Mutating a nanobody against Os02g0438200

The target is the Os02g0438200 protein from the grass family, Poaceae, possibly a single domain of it: MDGESQTSKLSCEHMYSWYFTREELEKFSPSRKDGITEIMESEIRQLYCSFIRDVGIRLKLPQMTIATAIMFCHRFYLYQSLAKNGWQTIATVCIFLASKVEDTPCPLDQVIRVAYGTMYRRDPATARRIHQKTTT

The starting nanobody, numbered sequentially along its chain, is: QVQLVESGGGLVQAGGSLRLSCAASGFTFGIFDFYWYRQAPGKEREWVAAINFTGTKTEYADSVKGRFTISRDNAKNTVYLQMNSLKPEDTAVYYCYVYRRGSYWGQGTQVTVSA

Predicted structure:
Amino acid sequence: MDGESQTSKLSCEHMYSWYFTREELEKFSPSRKDGITEIMESEIRQLYCSFIRDVGIRLKLPQMTIATAIMFCHRFYLYQSLAKNGWQTIATVCIFLASKVEDTPCPLDQVIRVAYGTMYRRDPATARRIHQKTTT
Amino acid sequence: QVQLVESGGGLVQAGGSLRLSCAASGFTFGIFDFYWYRQAPGKEREWVAAINFTGTKTEYADSVKGRFTISRDNAKNTVYLQMNSLKPEDTAVYYCYVYRRGSYWGQGTQVTVSA
């Protein structure tokens, strides 16, 4: 491991394997169809889990809300490709949706601002994509 | 250790071209999106371009759209910025950037565009 928390890695993979049936995990991977290997999928899962925790902590969200956001992201990528749906955008959307579902609401603009501050990323196109994905 | 090393900067006349390179090491290159930023003297560092990890999506700041092209070569662990039709306002230190459980920046490469 290259400096990332082993506890965070184990929790992320445990949630993934614990919450989804073997059938869901084995049936069809849109990411695999786009050439993303199982190893790459696992590494990207660790990345978006770590990101969601970092942003959730900065937004002072409860651990339940953070866990829900991670689950939303896991479920999204069972049916959507990592190659076609950047994980930073999806993770940010999942944080916002989890805050609404868990009745710990956080304004979308604050979620976006904190997410971009965490990544030091200031491109307007990603902000538009996040707004687009959350308004429908 | 995560390491990003930019190269390819220099002095060029307006209307000219340069190609910047960012060599990456110490991590799995092929799963990360990469970004170019630049910082002119006395100004804030600003985003220039982005490329996703498959190389299928690219984004550009309005000020460089149509003139700059970001690309990547996953076999060489390298990201490129082709800069064409350079203008004096493109003068800056150019930085390669990746987010990998934290922010990592290269040391930067100076691009100077003379009138």

All structures and binding outcomes here are computational predictions, and none has been measured.

The first design carries Y99W in CDR3, where the tyrosine lies against the target's F51, W87, T118 and M119 and hydrogen-bonds to its D54. The mutation is predicted to be helpful, and this design becomes the parent for what follows. Tryptophan keeps the same neighbors and trades the D54 bond for one to the backbone of T118. Its larger ring probably covers this mostly hydrophobic patch better, enough to outweigh the loss of a hydrogen bond between the binder's T28 and the target's E43.

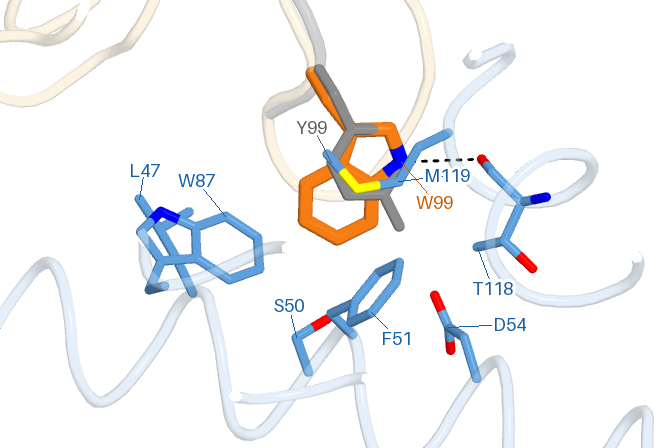
Y99W beside the target's F51, D54, W87, T118 and M119, with the old side chain gray, the new one orange and target residues blue. Each close-up shows one of several predicted models, with close polar atoms joined by dashes; a bond that most other predictions lack is treated as absent in the text.

Next comes G30V/S103K. G30 in CDR1 grazes the target's M40, and S103 in CDR3 only brushes its T118, M119 and Y120. The pair is predicted to be harmless but no improvement, so the parent stays. V30 remains marginal, while K103 reaches the target's T118 and Y120 and hydrogen-bonds to its G117 backbone. Added contacts evidently need not make a better design.

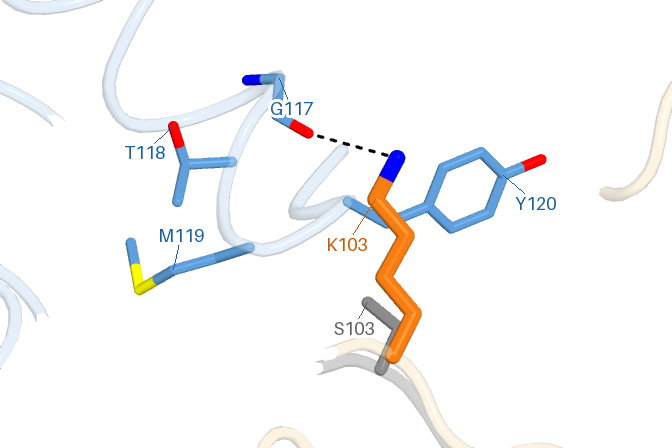
S103K with the target's G117, T118, M119 and Y120.

F32I/D33S changes adjacent CDR1 residues: F32 rests on the target's L47, and D33 hydrogen-bonds to its Q88. This combination is predicted to be very harmful and is dropped. No reliable binding geometry emerges. Serine may be too short to replace aspartate as a partner for Q88, but isoleucine could share the blame.

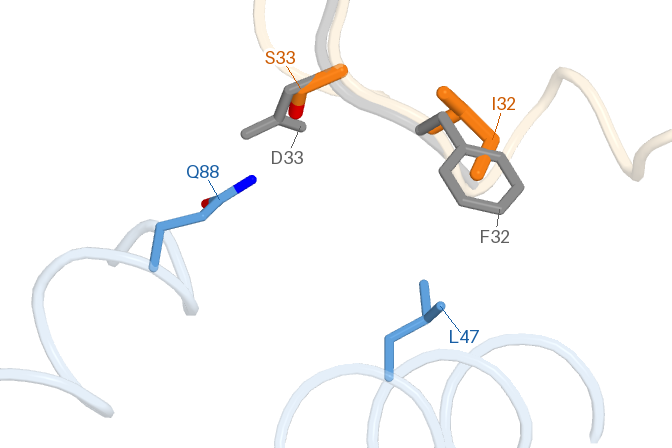
F32I/D33S laid onto the parent's pose, with the target's L47 and Q88.

I31V/F32A trims two CDR1 side chains. I31 sits against the target's helical M40, E43 and I44, and F32 against its L47. Together the mutations are predicted to be helpful, giving a new parent. V31 keeps the same partners, while A32 makes no lasting contact. The binder's W99 now reaches the target's S50 and its R100 meets L47, although the binder's Y35 and E44 lose polar links to the target's R121 and R122. A slimmer CDR1 may let CDR3 settle closer to the helix, but neither mutation can be credited alone.

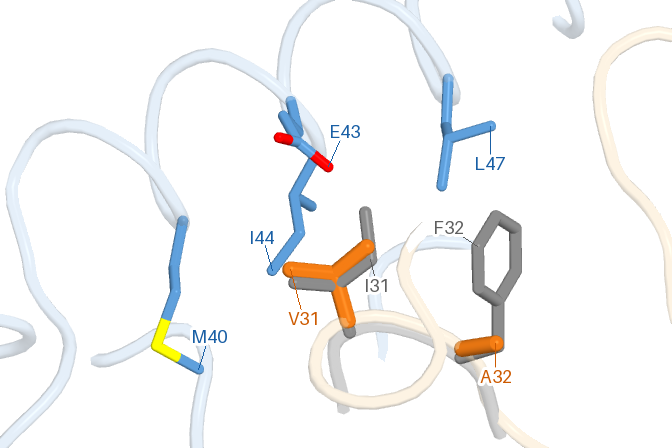
I31V/F32A with the target's M40, E43, I44 and L47.

In G30Y/E59G, the glycine again starts at the fringe of the target's M40, while E59 in CDR2 forms a salt bridge with the target's R129 and lies near its like-charged D123. The prediction is that the pair is harmful, and the parent is kept. Y30 gains real contact with M40, but G59 leaves the interface. Losing the salt bridge is a plausible cause, though the tyrosine may contribute.

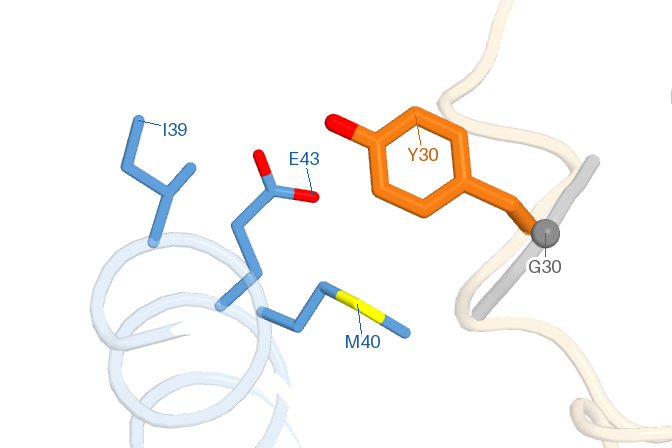
G30Y with the target's I39, M40 and E43.

G30A/D33V replaces that same peripheral glycine and the aspartate that bonds to the target's Q88. It is predicted to be strongly harmful and is set aside. The model cannot place this nanobody with confidence. Valine cannot hydrogen-bond through its side chain, and the earlier design with valine at position 30 held up, so suspicion falls mainly on the loss of D33.

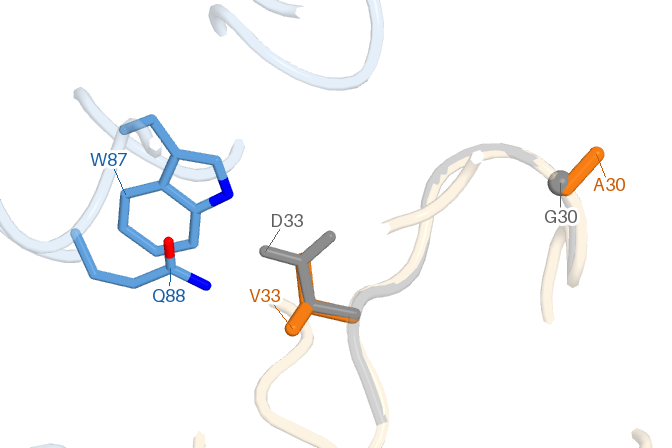
G30A/D33V laid onto the parent's pose, with the target's W87 and Q88.

E59V/Y97D alters the partner of the target's R129 along with Y97 in CDR3, which lies against the target's M119 and Y120 and hydrogen-bonds to the M119 backbone. These mutations are predicted to be severely harmful, so neither is kept. There is no dependable complex to inspect. Valine cannot form the salt bridge, and aspartate puts a short, charged group where an aromatic ring was, so either could be responsible.

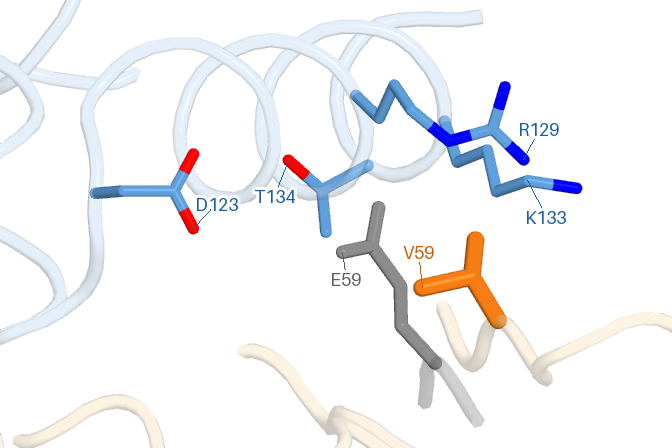
E59V with the target's D123, R129, K133 and T134.

With G30L/S103N, both original residues are at the rim, G30 skimming the target's M40 and S103 its T118 and M119. The change is predicted to be harmless, without benefit, and the parent stands. L30 still hardly reaches M40, while N103 hydrogen-bonds to the target's Y120 backbone. As before, a new bond from position 103 brings no net gain, perhaps because water competes well for exposed sites.

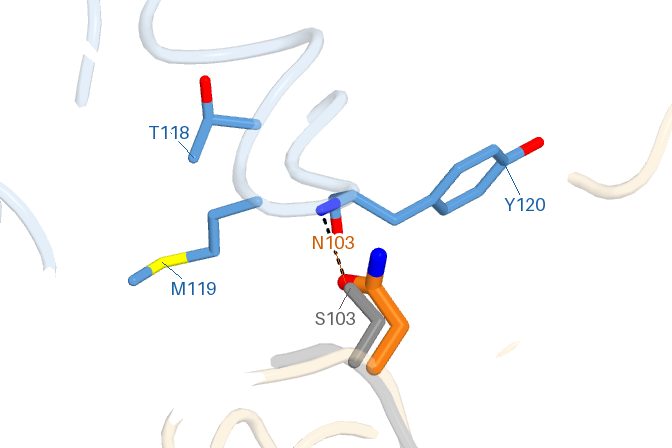
S103N with the target's T118, M119 and Y120.

K57D/W99D introduces two aspartates. K57 in CDR2 is near the target's similarly charged R129, and W99 spreads over its L47, S50, F51, W87 and M119 while bonding to the T118 backbone. This design is predicted to be very harmful and goes no further. Its placement on the target is uncertain. Reversing the charge at 57 might relieve repulsion, but replacing the large ring at 99 with a charge, in a hydrophobic patch near the target's D54, probably costs much more.

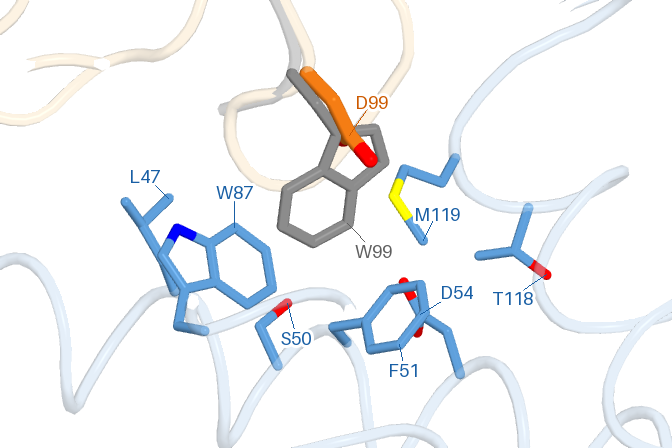
W99D with the target's L47, S50, F51, D54, W87, T118 and M119.

E59W/Y97I returns to the glutamate paired with the target's R129 and the tyrosine against its M119 and Y120. The substitutions are predicted to be highly harmful, leaving the parent in place. Again no trustworthy arrangement is found. Isoleucine is hydrophobic but lacks tyrosine's reach and hydroxyl, and tryptophan removes the charge at 59. The two effects cannot be separated.

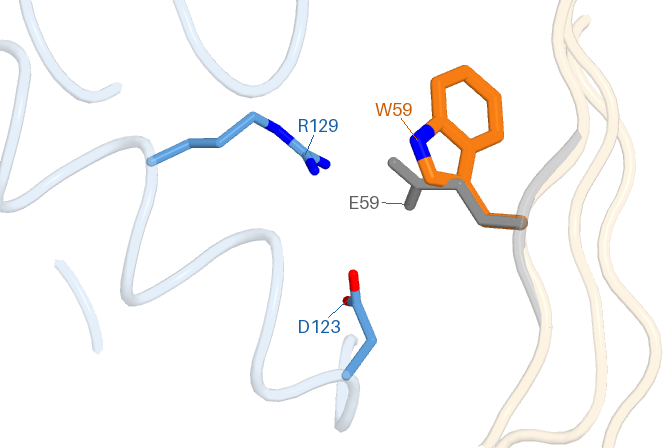
E59W laid onto the parent's pose, with the target's D123 and R129.

F34M changes a CDR1 residue with no consistent target contact. It is predicted to be harmless, offers no advantage and is not carried forward. Methionine also stays out of the interface. This side chain probably faces the nanobody's core, where another hydrophobic residue can serve.

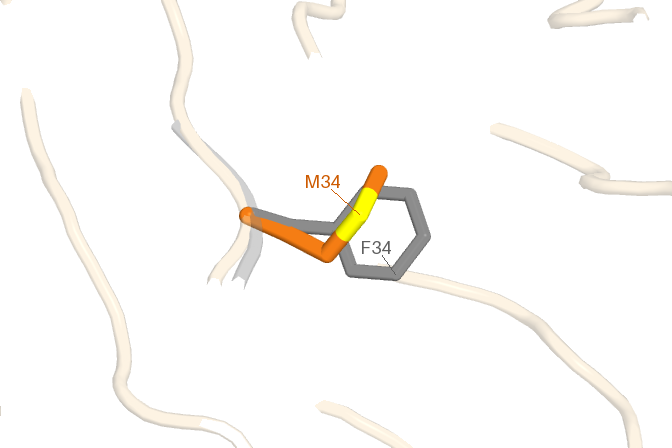
F34M, with no target residue close enough to be drawn.

W99Y/G102R restores the original tyrosine in the target's F51 and W87 patch and replaces a CDR3 glycine that does not engage the target. The result is predicted to be harmful, so W99 and G102 stay. Y99 lacks tryptophan's contacts with the target's L47 and S50 and its bond to the T118 backbone, while R102 finds no partner. This agrees with the first design's preference for tryptophan, although losing a flexible glycine could also matter.

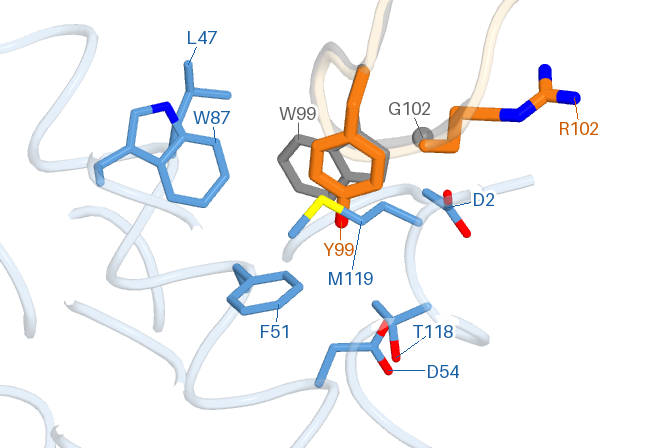
W99Y/G102R with the target's D2, L47, F51, D54, W87, T118 and M119.

Y97F removes only the hydroxyl from the tyrosine that bonds to the target's M119 backbone and touches M119 and Y120. The mutation is predicted to be very harmful and is discarded. F97 still meets M119, but both the hydrogen bond and the Y120 contact disappear. The hydroxyl probably holds the ring in position while satisfying a backbone polar group. That would also fit the earlier designs with aspartate or isoleucine here.

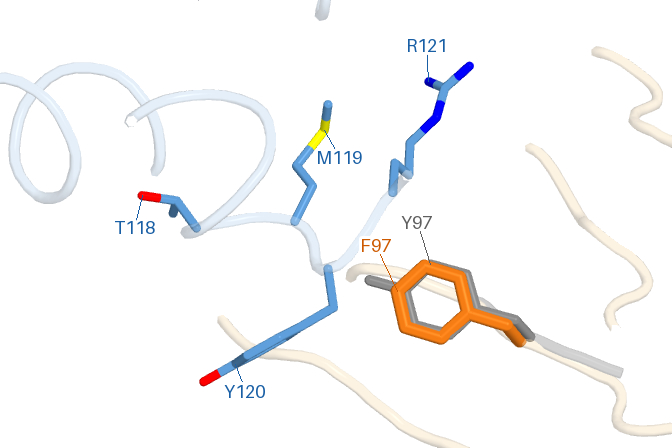
Y97F with the target's T118, M119, Y120 and R121.

In Y35H/T56S, Y35 of CDR1 starts against the target's R121, and T56 of CDR2 lightly touches its A83. Predicted to be harmful, the pair is not adopted. H35 still lies against R121, and S56 loses its faint contact. The smaller ring may be a poorer partner for arginine, but the contacts do not clearly explain the decline.

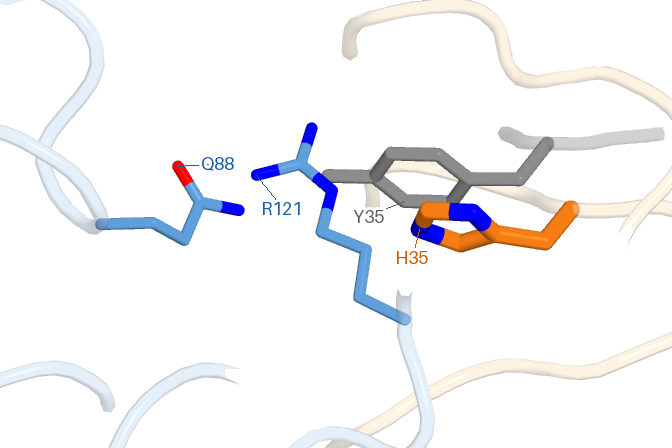
Y35H with the target's Q88 and R121.

R100W/S103P changes CDR3 where R100 leans on the target's L47 and S103 skirts its T118 and M119. This pair is predicted to be helpful and becomes the parent. W100 keeps the L47 contact, and P103 sits clear of the target. The binder's R101 gains contact with the target's Q46 and its Y35 regains a hydrogen bond to R121, while its V31 loses touch with E43. An aromatic ring likely suits leucine better than a charged side chain does, and proline may stiffen the loop, but their contributions are not isolated.

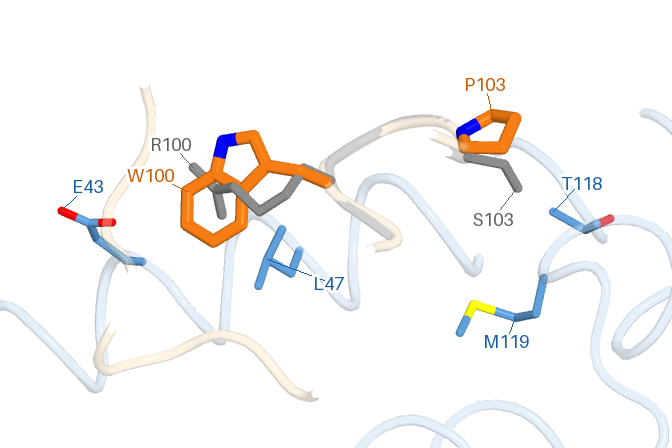
R100W/S103P with the target's E43, L47, T118 and M119.

F53S/T54I falls in CDR2, where F53 nestles among the target's I36, M40, I44 and L82, and T54 just reaches its A83. The design is predicted to be severely harmful, and the parent is retained. No convincing docked position results. Serine would leave that hydrophobic cluster largely unfilled, which is the likelier cause, though isoleucine is not tested alone.

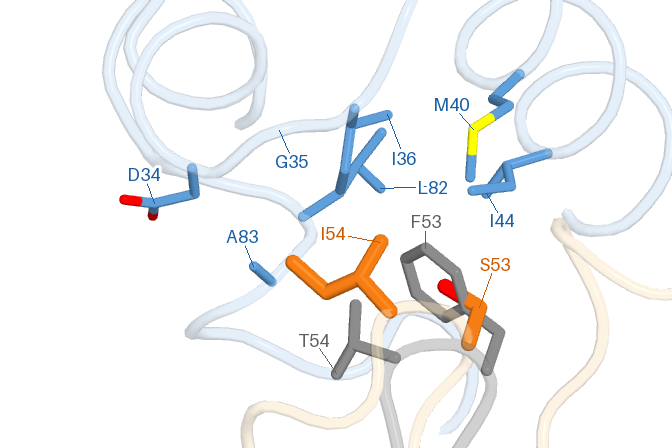
F53S/T54I with the target's I36, M40, I44, L82 and A83.

A32N replaces the CDR1 alanine that has no stable target contact. It is predicted to be strongly harmful, so alanine stays. N32 grazes the target's L47. The binder's T28 loses its hold on the target's E43, and its R101 shifts from the target's Q46 to a salt bridge with E43. Since the bulkier phenylalanine was accommodated earlier, the trouble may be a polar amide beside leucine and the neighboring loops, more than size.

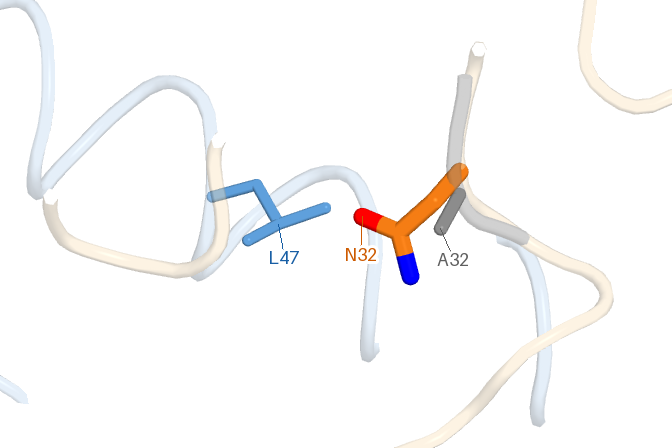
A32N with the target's L47.

The best design overall carries I31V/F32A/Y99W/R100W/S103P. It is predicted to be a large improvement on the start, with a confidently modelled interface: QVQLVESGGGLVQAGGSLRLSCAASGFTFGVADFYWYRQAPGKEREWVAAINFTGTKTEYADSVKGRFTISRDNAKNTVYLQMNSLKPEDTAVYYCYVWWRGPYWGQGTQVTVSA

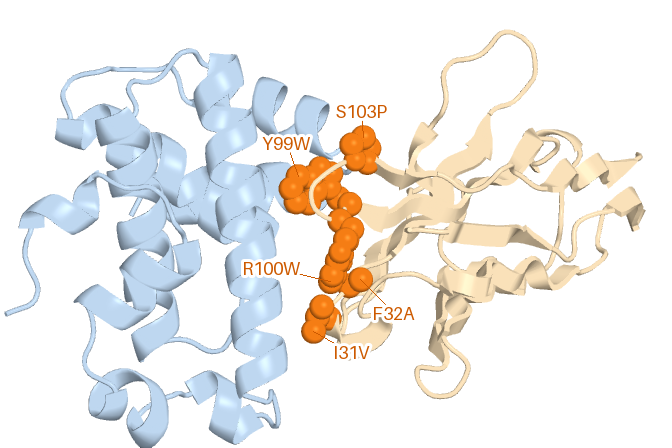
The final complex, with the target pale blue, the binder pale orange and side chains that differ from the start as orange spheres.

The predictions favor aromatic side chains on this target's hydrophobic patches. The binder's W99 covers the target's L47, S50, F51, W87 and M119 and bonds to the T118 backbone, and its F53 fills the cluster of I36, M40, I44 and L82. Position 97 has the clearest requirement: tyrosine, with its hydroxyl bonded to the target's M119 backbone. The binder's framework residues Y37, R45 and W105 surround the target's Y120, though they were never varied. Along the helix bearing the target's M40 to L47, the favored combination is small, nonpolar V31 and A32 with W100, which arrived alongside P103.

The predictions also favor keeping the binder's polar partners: D33 for the target's Q88, Y35 for Q88 and R121, and E59 for R121 and R129. That evidence, like the case for F53, comes from paired mutations. Binder positions 30, 34 and 103 tolerate some change, but extra rim contacts brought no predicted gain. The things to avoid are losing the hydroxyl at 97, placing asparagine at 32 and, with less certainty, putting small polar or charged residues in place of the rings at 53 and 99.